# Redesigning a minibinder against a DUF5753 domain-containing protein

A phenylalanine on an accessible β-strand is the landmark of this site on the target, a DUF5753 domain-containing protein from Pseudonocardiaceae. Around it lie hydrophobic side chains, several arginines and an acidic patch. Every structure and binding outcome here was computed, and none was measured.

Target sequence: MAVPGLLQITEYARAASVAAGLPTNELETRVMVRASRREVLTRRSPLRFHALIGEYALRDQIGTSEVMADQLAHLRDMASRENVTIQVVPSLVGWHPGLVGPFILYEFPDSPATVHFEHYSSGAFVVDVVDVQEYRQAIDAIGKLALSPEASAELISRIAEEKESER

Starting binder, 65 residues: MLEYLKEELKGYDGTIEVLSVEYFRKKNRPRASVRFRAKLKDGNWDYYSVLSSHEMAKEILDFLQ

The predicted pose of the binder on its target:
């Protein structure tokens, strides 16, 4: 479970794209398009967003230690928002549905919920109501393995402090 | 109605090409897969698929075209 794009700061997203092998000449436009989407979480009628992030994704360094520390600080900031819930899934909890692949559940006030799979040059949406309900069940199962939002925020803070001290 | 597509396609240059529409059954229920690509301002393409009902596929195609 990687850091979702809506929660990525720009420098983290750039570094992740480089690590994924996206050619430098193709990455800036995509990074900026993705950065422009973040306002859906901070606008007046924001999306409700529930992120399940694997502990490994928080510990594996993307970019510099400074970029990583900034990314972790941003996660803490976003976790304080009423519409954003962040839970960390410990690395050694055994098999769970999130091991099949990352996905994002979006909930809209006036539209049906949507599942989104992110890829650096593509994307996929599932909008069929019955299929979306299966993903909700997967989210519930993963959520039982995850740390509480409060414990997750504490773990994120500890990892962030470790990254800052690695200078 | 199609907020997820409106949000996803922000920042693209506005050029959309529908690549295919496939109708099929999954778990004994009718489904549709709409595949399209959207042009970035640098001339490259991003590729998308949407798995929906038959009814929503019509709304998706109307939005894309």
């Amino acid at each position: 479970m990687a850091v979702p794009g809506l929660l990525q700061i720009t420098e983290y997203a750039r570094a992740a794209s480089v690590a994924a092998g996206l050619p430098t000449n193709e990455l800036e436009t995509r990074v900026m398009v993705r950065a422009s989407r973040r306002e859906v979480l901070t606008r007046r009628s924001p999306l409700r967003f529930h992120a399940l992030i694997g502990e490994y994704a928080l510990r594996d360094q993307i970019g510099t230690s400074e970029v990583m520390a900034d990314q972790l600080a941003h996660l803490r900031d976003m976790a304080s928002r009423e519409n954003v819930t962040i839970q960390v899934v410990p690395s050694l909890v055994g098999w769970h549905p999130g091991l099949v692949g990352p996905f994002i559940l979006y909930e809209f006030p006036d539209s049906p919920a949507t599942v989104h799979f992110e890829h650096y040059s593509s994307g996929a949406f599932v909008v069929d109501v019955v299929d979306v309900q299966e993903y909700r069940q997967a989210i519930d199962a993963i959520g039982k393995l995850a740390l509480s939002p409060e414990a997750s925020a504490e773990l994120i803070s500890r990892i962030a402090e470790e990254k800052e001290s690695e200078r | 109605m199609l907020e997820y597509l409106k949000e996803e396609l922000k920042g693209y240059d506005g050029t959309i090409e529908v690549l295919s529409v496939e109708y099929f059954r999954k778990k004994n229920r009718p489904r549709a897969s709409v595949r399209f690509r959207a042009k970035l301002k640098d001339g490259n393409w991003d590729y998308y698929s949407v798995l929906s009902s038959h009814e929503m596929a019509k709304e998706i195609l109307d939005f894309l075209q």

That phenylalanine is target Phe125. In the starting model, the binder's third strand paired with the target backbone from Ser121 to Val127, while its first helix lay against target Phe108 and Phe125. Each variant was made from, and compared with, the best design up to that point, called the working design.

## 1. R31N, L40E and Y48N

The R31N, L40E, Y48N variant showed greatly reduced predicted binding to the target. Binder Arg31, on the second strand, had formed salt bridges with target Asp128 and Asp131, and Leu40 on the same strand had rested against target Thr29 and Arg30. On the third strand, Tyr48 had covered target Gly123 and Phe125.

The variant could not be placed reliably on the target. Losing a charge pair and hydrophobic cover together could explain that, but no single replacement could be blamed. The starting design was retained.

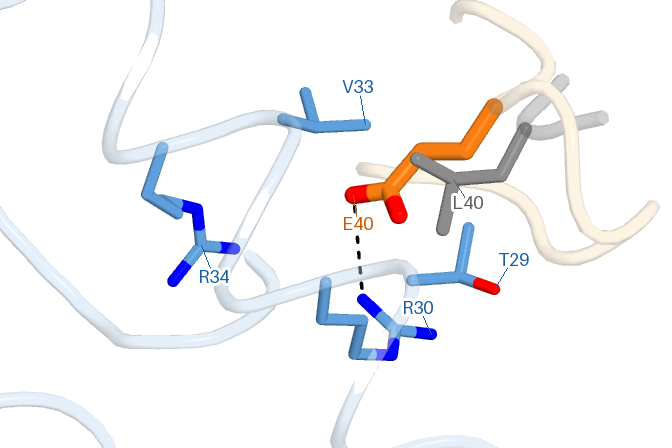
Binder L40E beside target Thr29, Arg30, Val33 and Arg34, with the old side chain gray, the new one orange and target residues blue. The close-ups each come from a single predicted structure, whose polar contacts are dashed; the text follows the consensus of the predictions, so the two can differ.

## 2. E8R, N44D and D46S

Engineered into the working design, E8R, N44D and D46S loosened predicted binding drastically and were dropped. Binder Glu8, in the first helix, had paired with target Arg37. On the third strand, Asp46 had paired with target Arg30, and Asn44 had touched target Glu26.

No trustworthy complex emerged. Electrostatics was a plausible cause, since the replacements put like charges near target Arg37 and Glu26 and took a partner from Arg30.

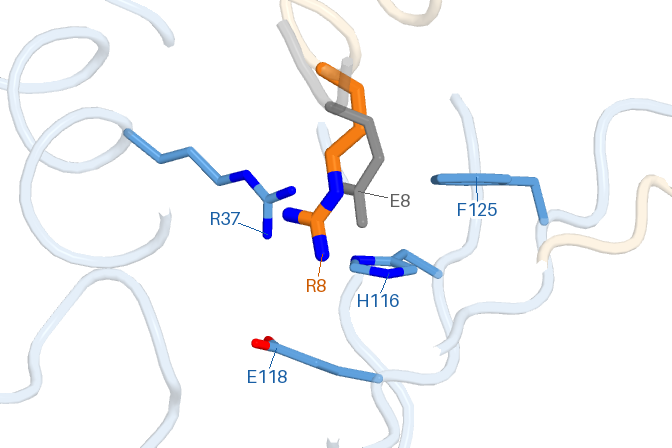
Binder E8R with target Arg37, His116, Glu118 and Phe125.

## 3. M1P, Y4F and L51R

With M1P, Y4F and L51R in place, the binder outperformed the working design in the prediction, and all three were carried forward. Binder Arg51 kept the leucine's strand pairing with target Phe125 and Val127, and traded packing against Val126 for a salt bridge to Asp131.

Binder Phe4 sat against target Phe108, Thr114, Phe125 and Val127 just as the tyrosine had, so the hydroxyl looked dispensable. Position 1 stayed peripheral, while binder Leu5 and Val50 lost some packing. The new charge pair was an attractive explanation, although it was not isolated.

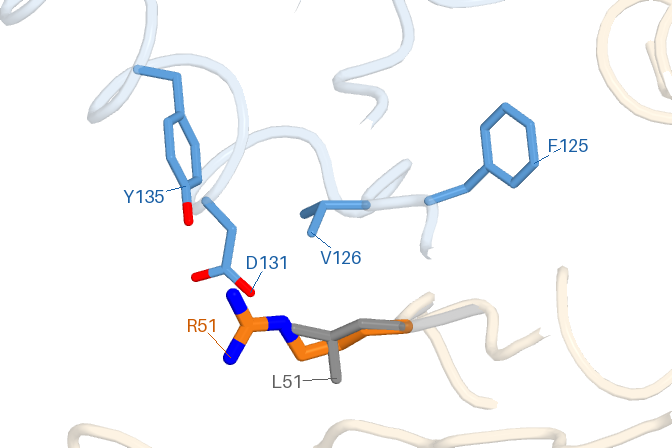
Binder L51R with target Phe125, Val126, Asp131 and Tyr135.

## 4. E3D

For E3D, the computed effect was inconsequential, and the working design kept Glu3. The shorter acid, near the start of the first helix, still leaned on target Phe108 and added a hydrogen bond to Ser111. Binder Tyr12 also gained one to target Arg37. Exposed hydrogen bonds compete with water, which may be why these brought no clear benefit.

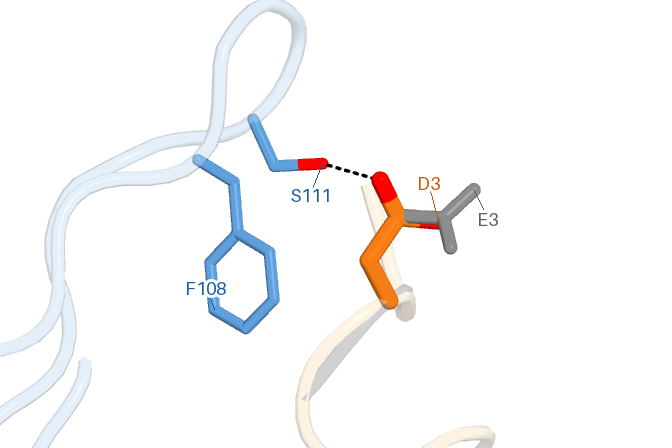
Binder E3D with target Phe108 and Ser111.

## 5. F4L

Relative to the working design, F4L weakened the predicted association with the target. The leucine kept target Phe108 and Thr114 and reached Leu47 and Tyr106, but let go of Phe125 and Val127. Among other shifts, binder Arg51 lost its salt bridge to target Asp131.

Both tyrosine and phenylalanine had spanned this patch, suggesting that it suits a broad aromatic ring better than a branched aliphatic group. Binder Phe4 stayed.

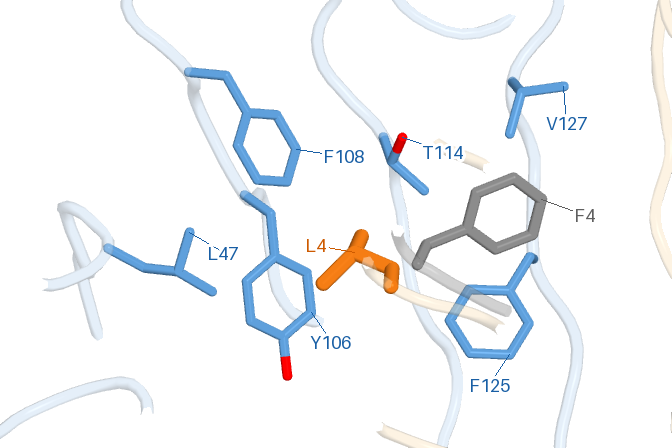
Binder F4L among target Leu47, Tyr106, Phe108, Thr114, Phe125 and Val127.

## 6. K27Q

The K27Q variant showed essentially unchanged predicted binding and was not adopted. In this binder loop, the lysine's salt bridge to target Glu134 became a glutamine hydrogen bond. Meanwhile, binder Lys26 picked up salt bridges to target Asp131 and Glu134, so the neighbor may have covered for the missing charge.

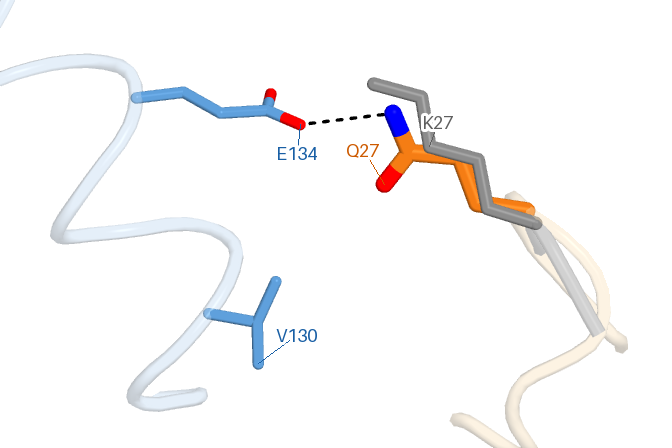
Binder K27Q with target Val130 and Glu134.

## 7. M56Q

Built into the working design, M56Q tightened predicted binding and was kept. Binder Met56, in the second helix, had only grazed target Val127, whereas the glutamine settled against it and hydrogen bonded to its backbone.

Nearby, binder Val50 regained contact with target Val127, and binder Arg51 extended its backbone pairing to target Asp128. Farther away, binder Tyr12 gained a hydrogen bond to target Arg37. The amide probably helped fasten the end of the paired strands by satisfying a backbone group that methionine could not.

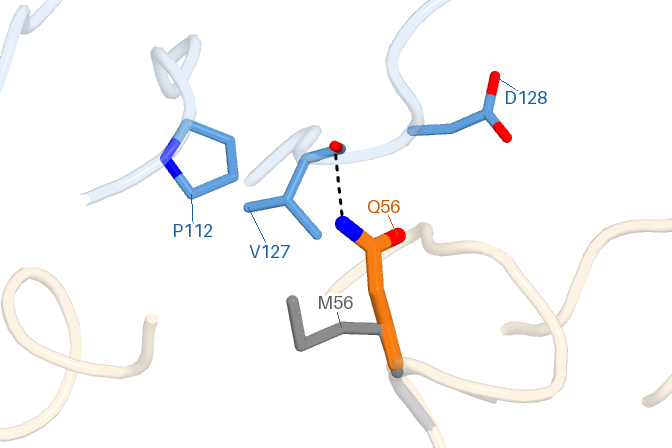
Binder M56Q with target Pro112, Val127 and Asp128.

## 8. Y47F, R51L and Q56E

Carrying Y47F, R51L and Q56E, the binder was predicted to underperform the working design, so none was kept. Binder Phe47 preserved the backbone pairing with target Ser121 and Gly123. Binder Leu51, however, lost both the salt bridge to target Asp131 and the backbone bond to Asp128.

Binder Glu56 still touched target Val127 but no longer bonded to its backbone, perhaps because a carboxylate cannot donate a hydrogen bond. The replacements at 51 and 56 also made the binder more negative beside an acidic patch, and either could have contributed.

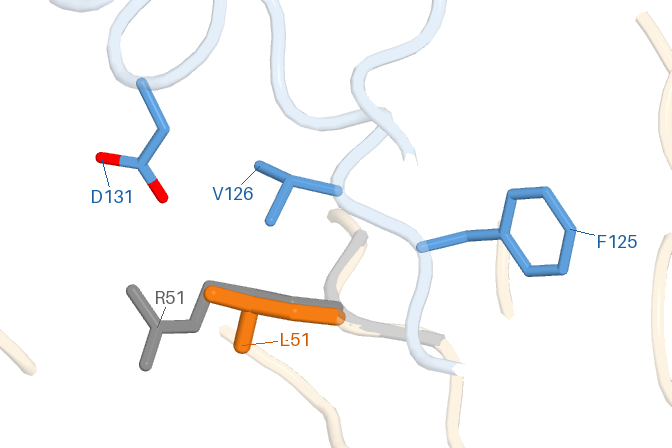
Binder R51L with target Phe125, Val126 and Asp131.

## 9. D46N

The computed verdict on D46N was detrimental. In the working design, binder Asp46 formed salt bridges with target Arg30 and Arg34. Asparagine stayed against target Ser121 but offered those arginines only a hydrogen bond to Arg30. Binder Glu8 and Tyr12 also lost contacts around target Val33 and Arg37. The charge appeared useful in this background, and the variant was set aside.

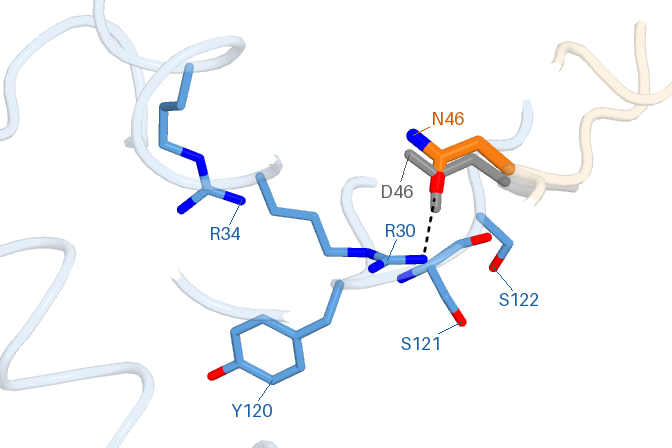
Binder D46N with target Arg30, Arg34 and Ser121.

## 10. E7D

Compared with the working design, E7D did not appreciably alter the modelled association. From the first helix, either acid lay against target Val40 and formed a salt bridge with Arg43, so side-chain length seemed to matter little. The working design stayed as it was.

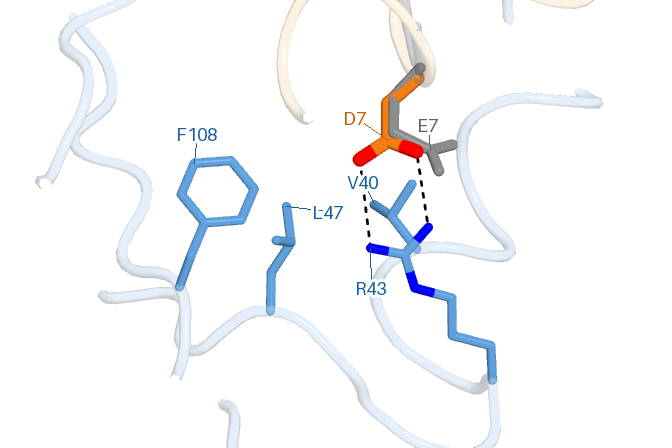
Binder E7D with target Val40, Arg43, Leu47 and Phe108.

## 11. R29Q, R31K and S53A

The R29Q, R31K, S53A variant showed reduced predicted binding and was discarded. Binder Arg29, on the second strand, had paired with target Asp128 and touched Val130, while glutamine found no lasting partner. Binder Lys31 kept the salt bridges to target Asp128 and Asp131 but lost the arginine's packing against the latter.

In the loop after the third strand, Ala53 gained a backbone hydrogen bond to target Asp128. Yet binder Arg51 lost its own bond to that residue, and binder Gln56 came away from target Val127. The combination seemed to unsettle this end of the interface.

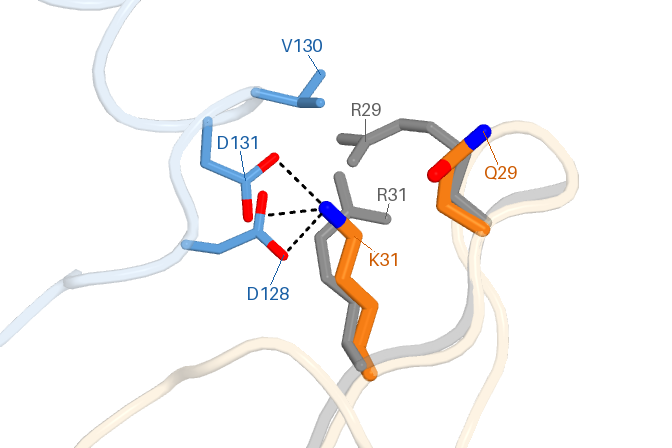
Binder R31K and R29Q with target Asp128, Val130 and Asp131.

## 12. D42E

Introduced into the working design, D42E loosened predicted binding, so Asp42 remained. Both acids reached from a binder loop to touch and hydrogen bond with target Thr29. The differences lay nearby: binder Asn44 gained a hydrogen bond to target Glu26, while binder Trp45 lost its backbone bond to target Arg30. The extra methylene may have nudged the entrance to the third strand out of position.

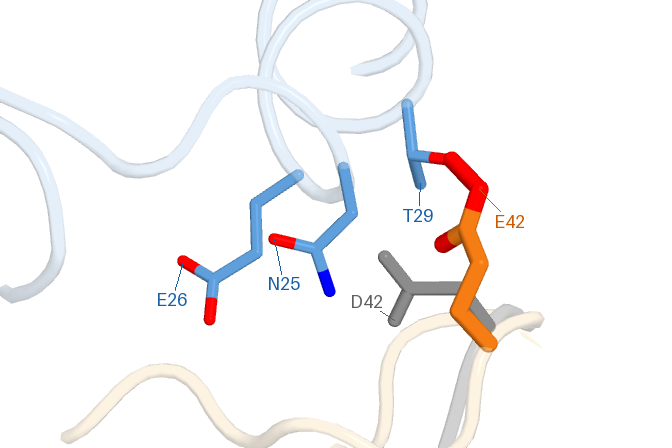
Binder D42E with target Asn25, Glu26 and Thr29.

## 13. P1Y, G11L and Y48H

With P1Y, G11L and Y48H in place, the binder fell far below the working design in predicted binding and was rejected. No dependable bound arrangement was found. Binder Pro1 and Gly11, both in loops, had only brushed the target, whereas Tyr48 had covered target Gly123 and Phe125 and hydrogen bonded to Arg37.

Like variant 1, this one replaced Tyr48 with something smaller and more polar, which cast suspicion on that position. Neither isolated it, though, and replacing a loop glycine can itself strain a fold.

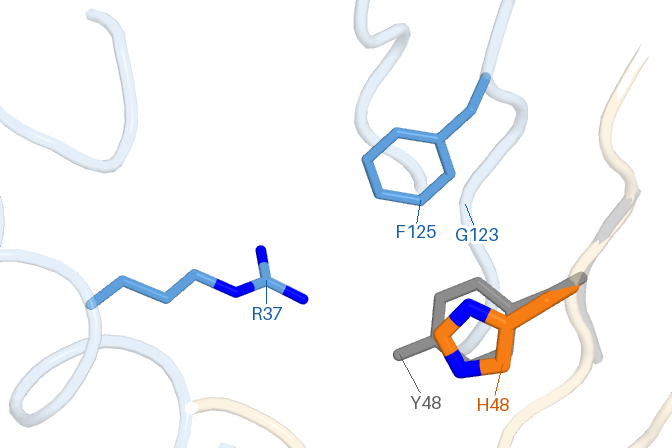
Binder Y48H with target Arg37, Gly123 and Phe125.

## 14. K26N, R31K and S53L

Together, K26N, R31K and S53L were computed to be detrimental and were not kept. On the first strand, Asn26 barely reached target Asp131, where the lysine had held no steady contact. Binder Lys31 again kept its salt bridges with less packing, and binder Leu53 pressed against target Asp128.

That aspartate lost its salt bridge with binder Arg29 and its backbone bond with binder Arg51, and binder Gln56 lost its hydrogen bond to target Val127. This resembled variant 11, but both changed positions 31 and 53, so their effects could not be separated.

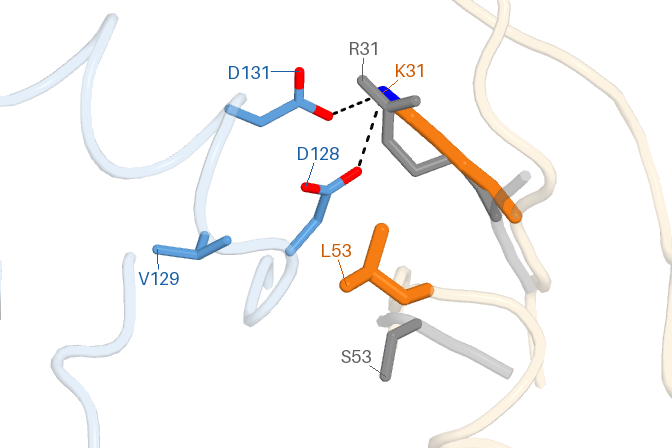
Binder R31K and S53L with target Asp128, Val129 and Asp131.

## 15. Y12N

Relative to the working design, Y12N weakened the predicted association. From the loop after the first helix, Tyr12 had lain against target Val33 and hydrogen bonded to Arg37. Asparagine made no consistent contact, presumably because it was too short to reach that target helix. The tyrosine was retained.

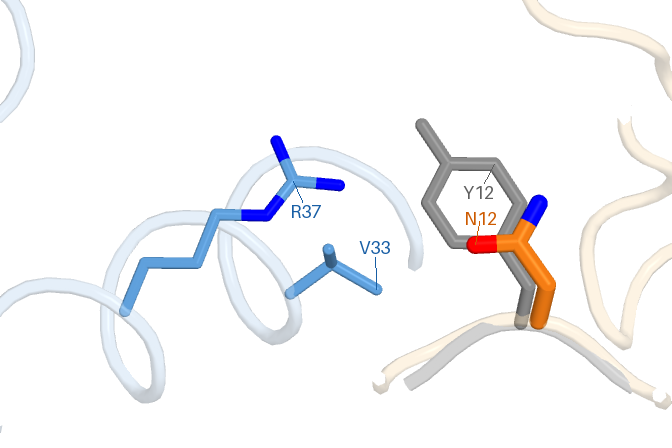
Binder Y12N with target Val33 and Arg37.

## 16. E7D, K41P and D46N

The E7D, K41P, D46N variant showed improved predicted binding and became the working design. Binder Pro41 nestled against target Thr29, which the lysine had hardly touched, and binder Asp7 kept the contacts with target Val40 and Arg43. Binder Asn46 again exchanged salt bridges for a hydrogen bond to target Arg30, and contacts with target Arg37 again thinned.

Alone, E7D had been neutral and D46N unfavorable. That hinted at the proline, which might also stiffen its loop, but K41P was never tested separately, and the gain may have depended on the combination.

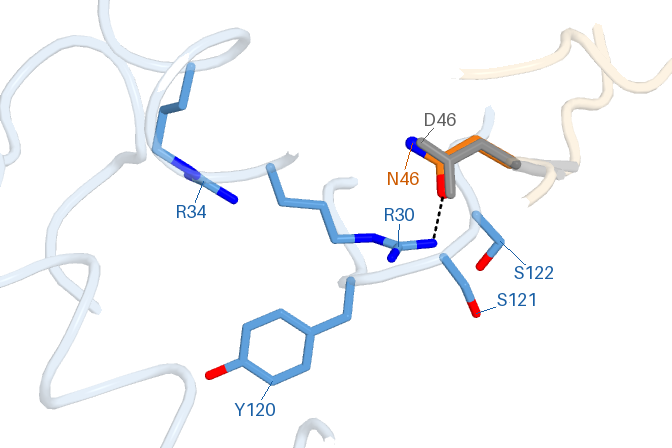
Binder D46N with target Arg30, Arg34, Tyr120, Ser121 and Ser122.

## 17. P1T, N44K and N46F

Added to the working design, P1T, N44K and N46F loosened predicted binding and were dropped. Binder Thr1 gained a backbone hydrogen bond to target Ser111, binder Lys44 gained a salt bridge to target Glu26, and binder Phe46 spread over target Arg30 and Tyr120 to Ser122.

However, hydrogen bonds disappeared between binder position 46 and target Arg30, and between binder Asp42 and target Thr29. Those polar contacts may have been worth more than the additions, though the contacts alone did not settle it.

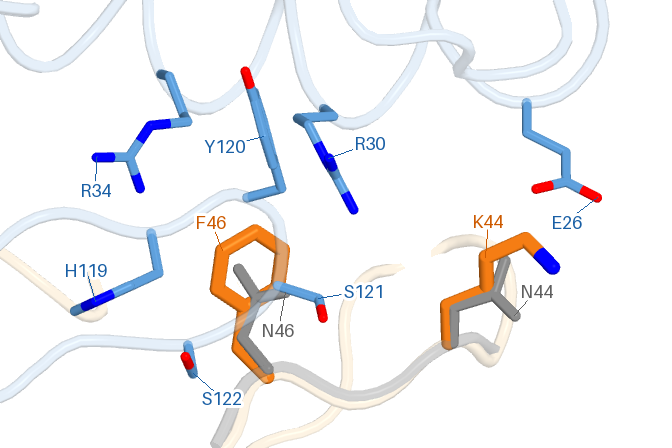
Binder N46F and N44K with target Glu26, Arg30, Tyr120, Ser121 and Ser122.

## What this target wants from a binder

The best design overall was variant 16, carrying M1P, Y4F, E7D, K41P, D46N, L51R and M56Q. It was predicted to bind far better than the start, with moderate confidence in the modelled interface.

Final sequence: PLEFLKDELKGYDGTIEVLSVEYFRKKNRPRASVRFRAKLPDGNWNYYSVRSSHEQAKEILDFLQ

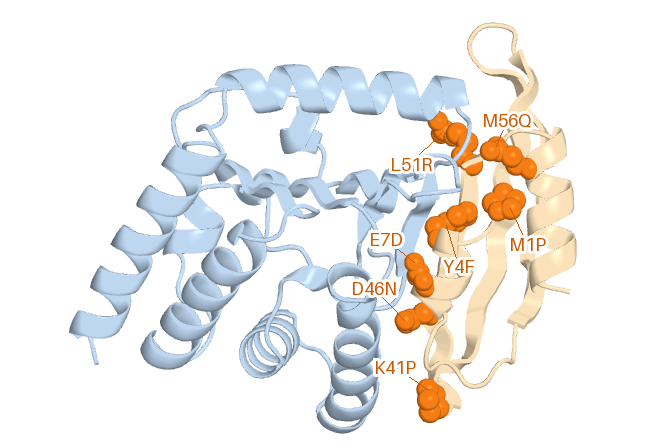
The final complex, with the target pale blue, the binder pale orange and side chains that differ from the start as orange spheres.

The predictions favored a binder strand, residues 47 to 51, paired with the target backbone from Ser121 to Asp128. Around it they favored aromatic rings at binder position 4, and probably 48, to cover target Phe125, and a tyrosine at 12 to reach target Val33. At the acidic end, they preferred binder Gln56 bonding to the backbone of target Val127, along with arginines at binder positions 29, 31 and 51, although those arginines were only tested in combinations.

Facing target Thr29 and Arg30, the favored binder residues were a short acid at 42 and a polar partner at 46, where aspartate beat asparagine as a single change but asparagine did well alongside Pro41 and Asp7. Binder acids at 7 and 8 complemented target Arg43 and Arg37, and positions 3, 7 and 27 tolerated conservative replacements.

The predictions argued against shrinking the aromatic residues, placing like charges together, lengthening binder Asp42 or disturbing the strand pairing near target Asp128, even when new contacts appeared elsewhere.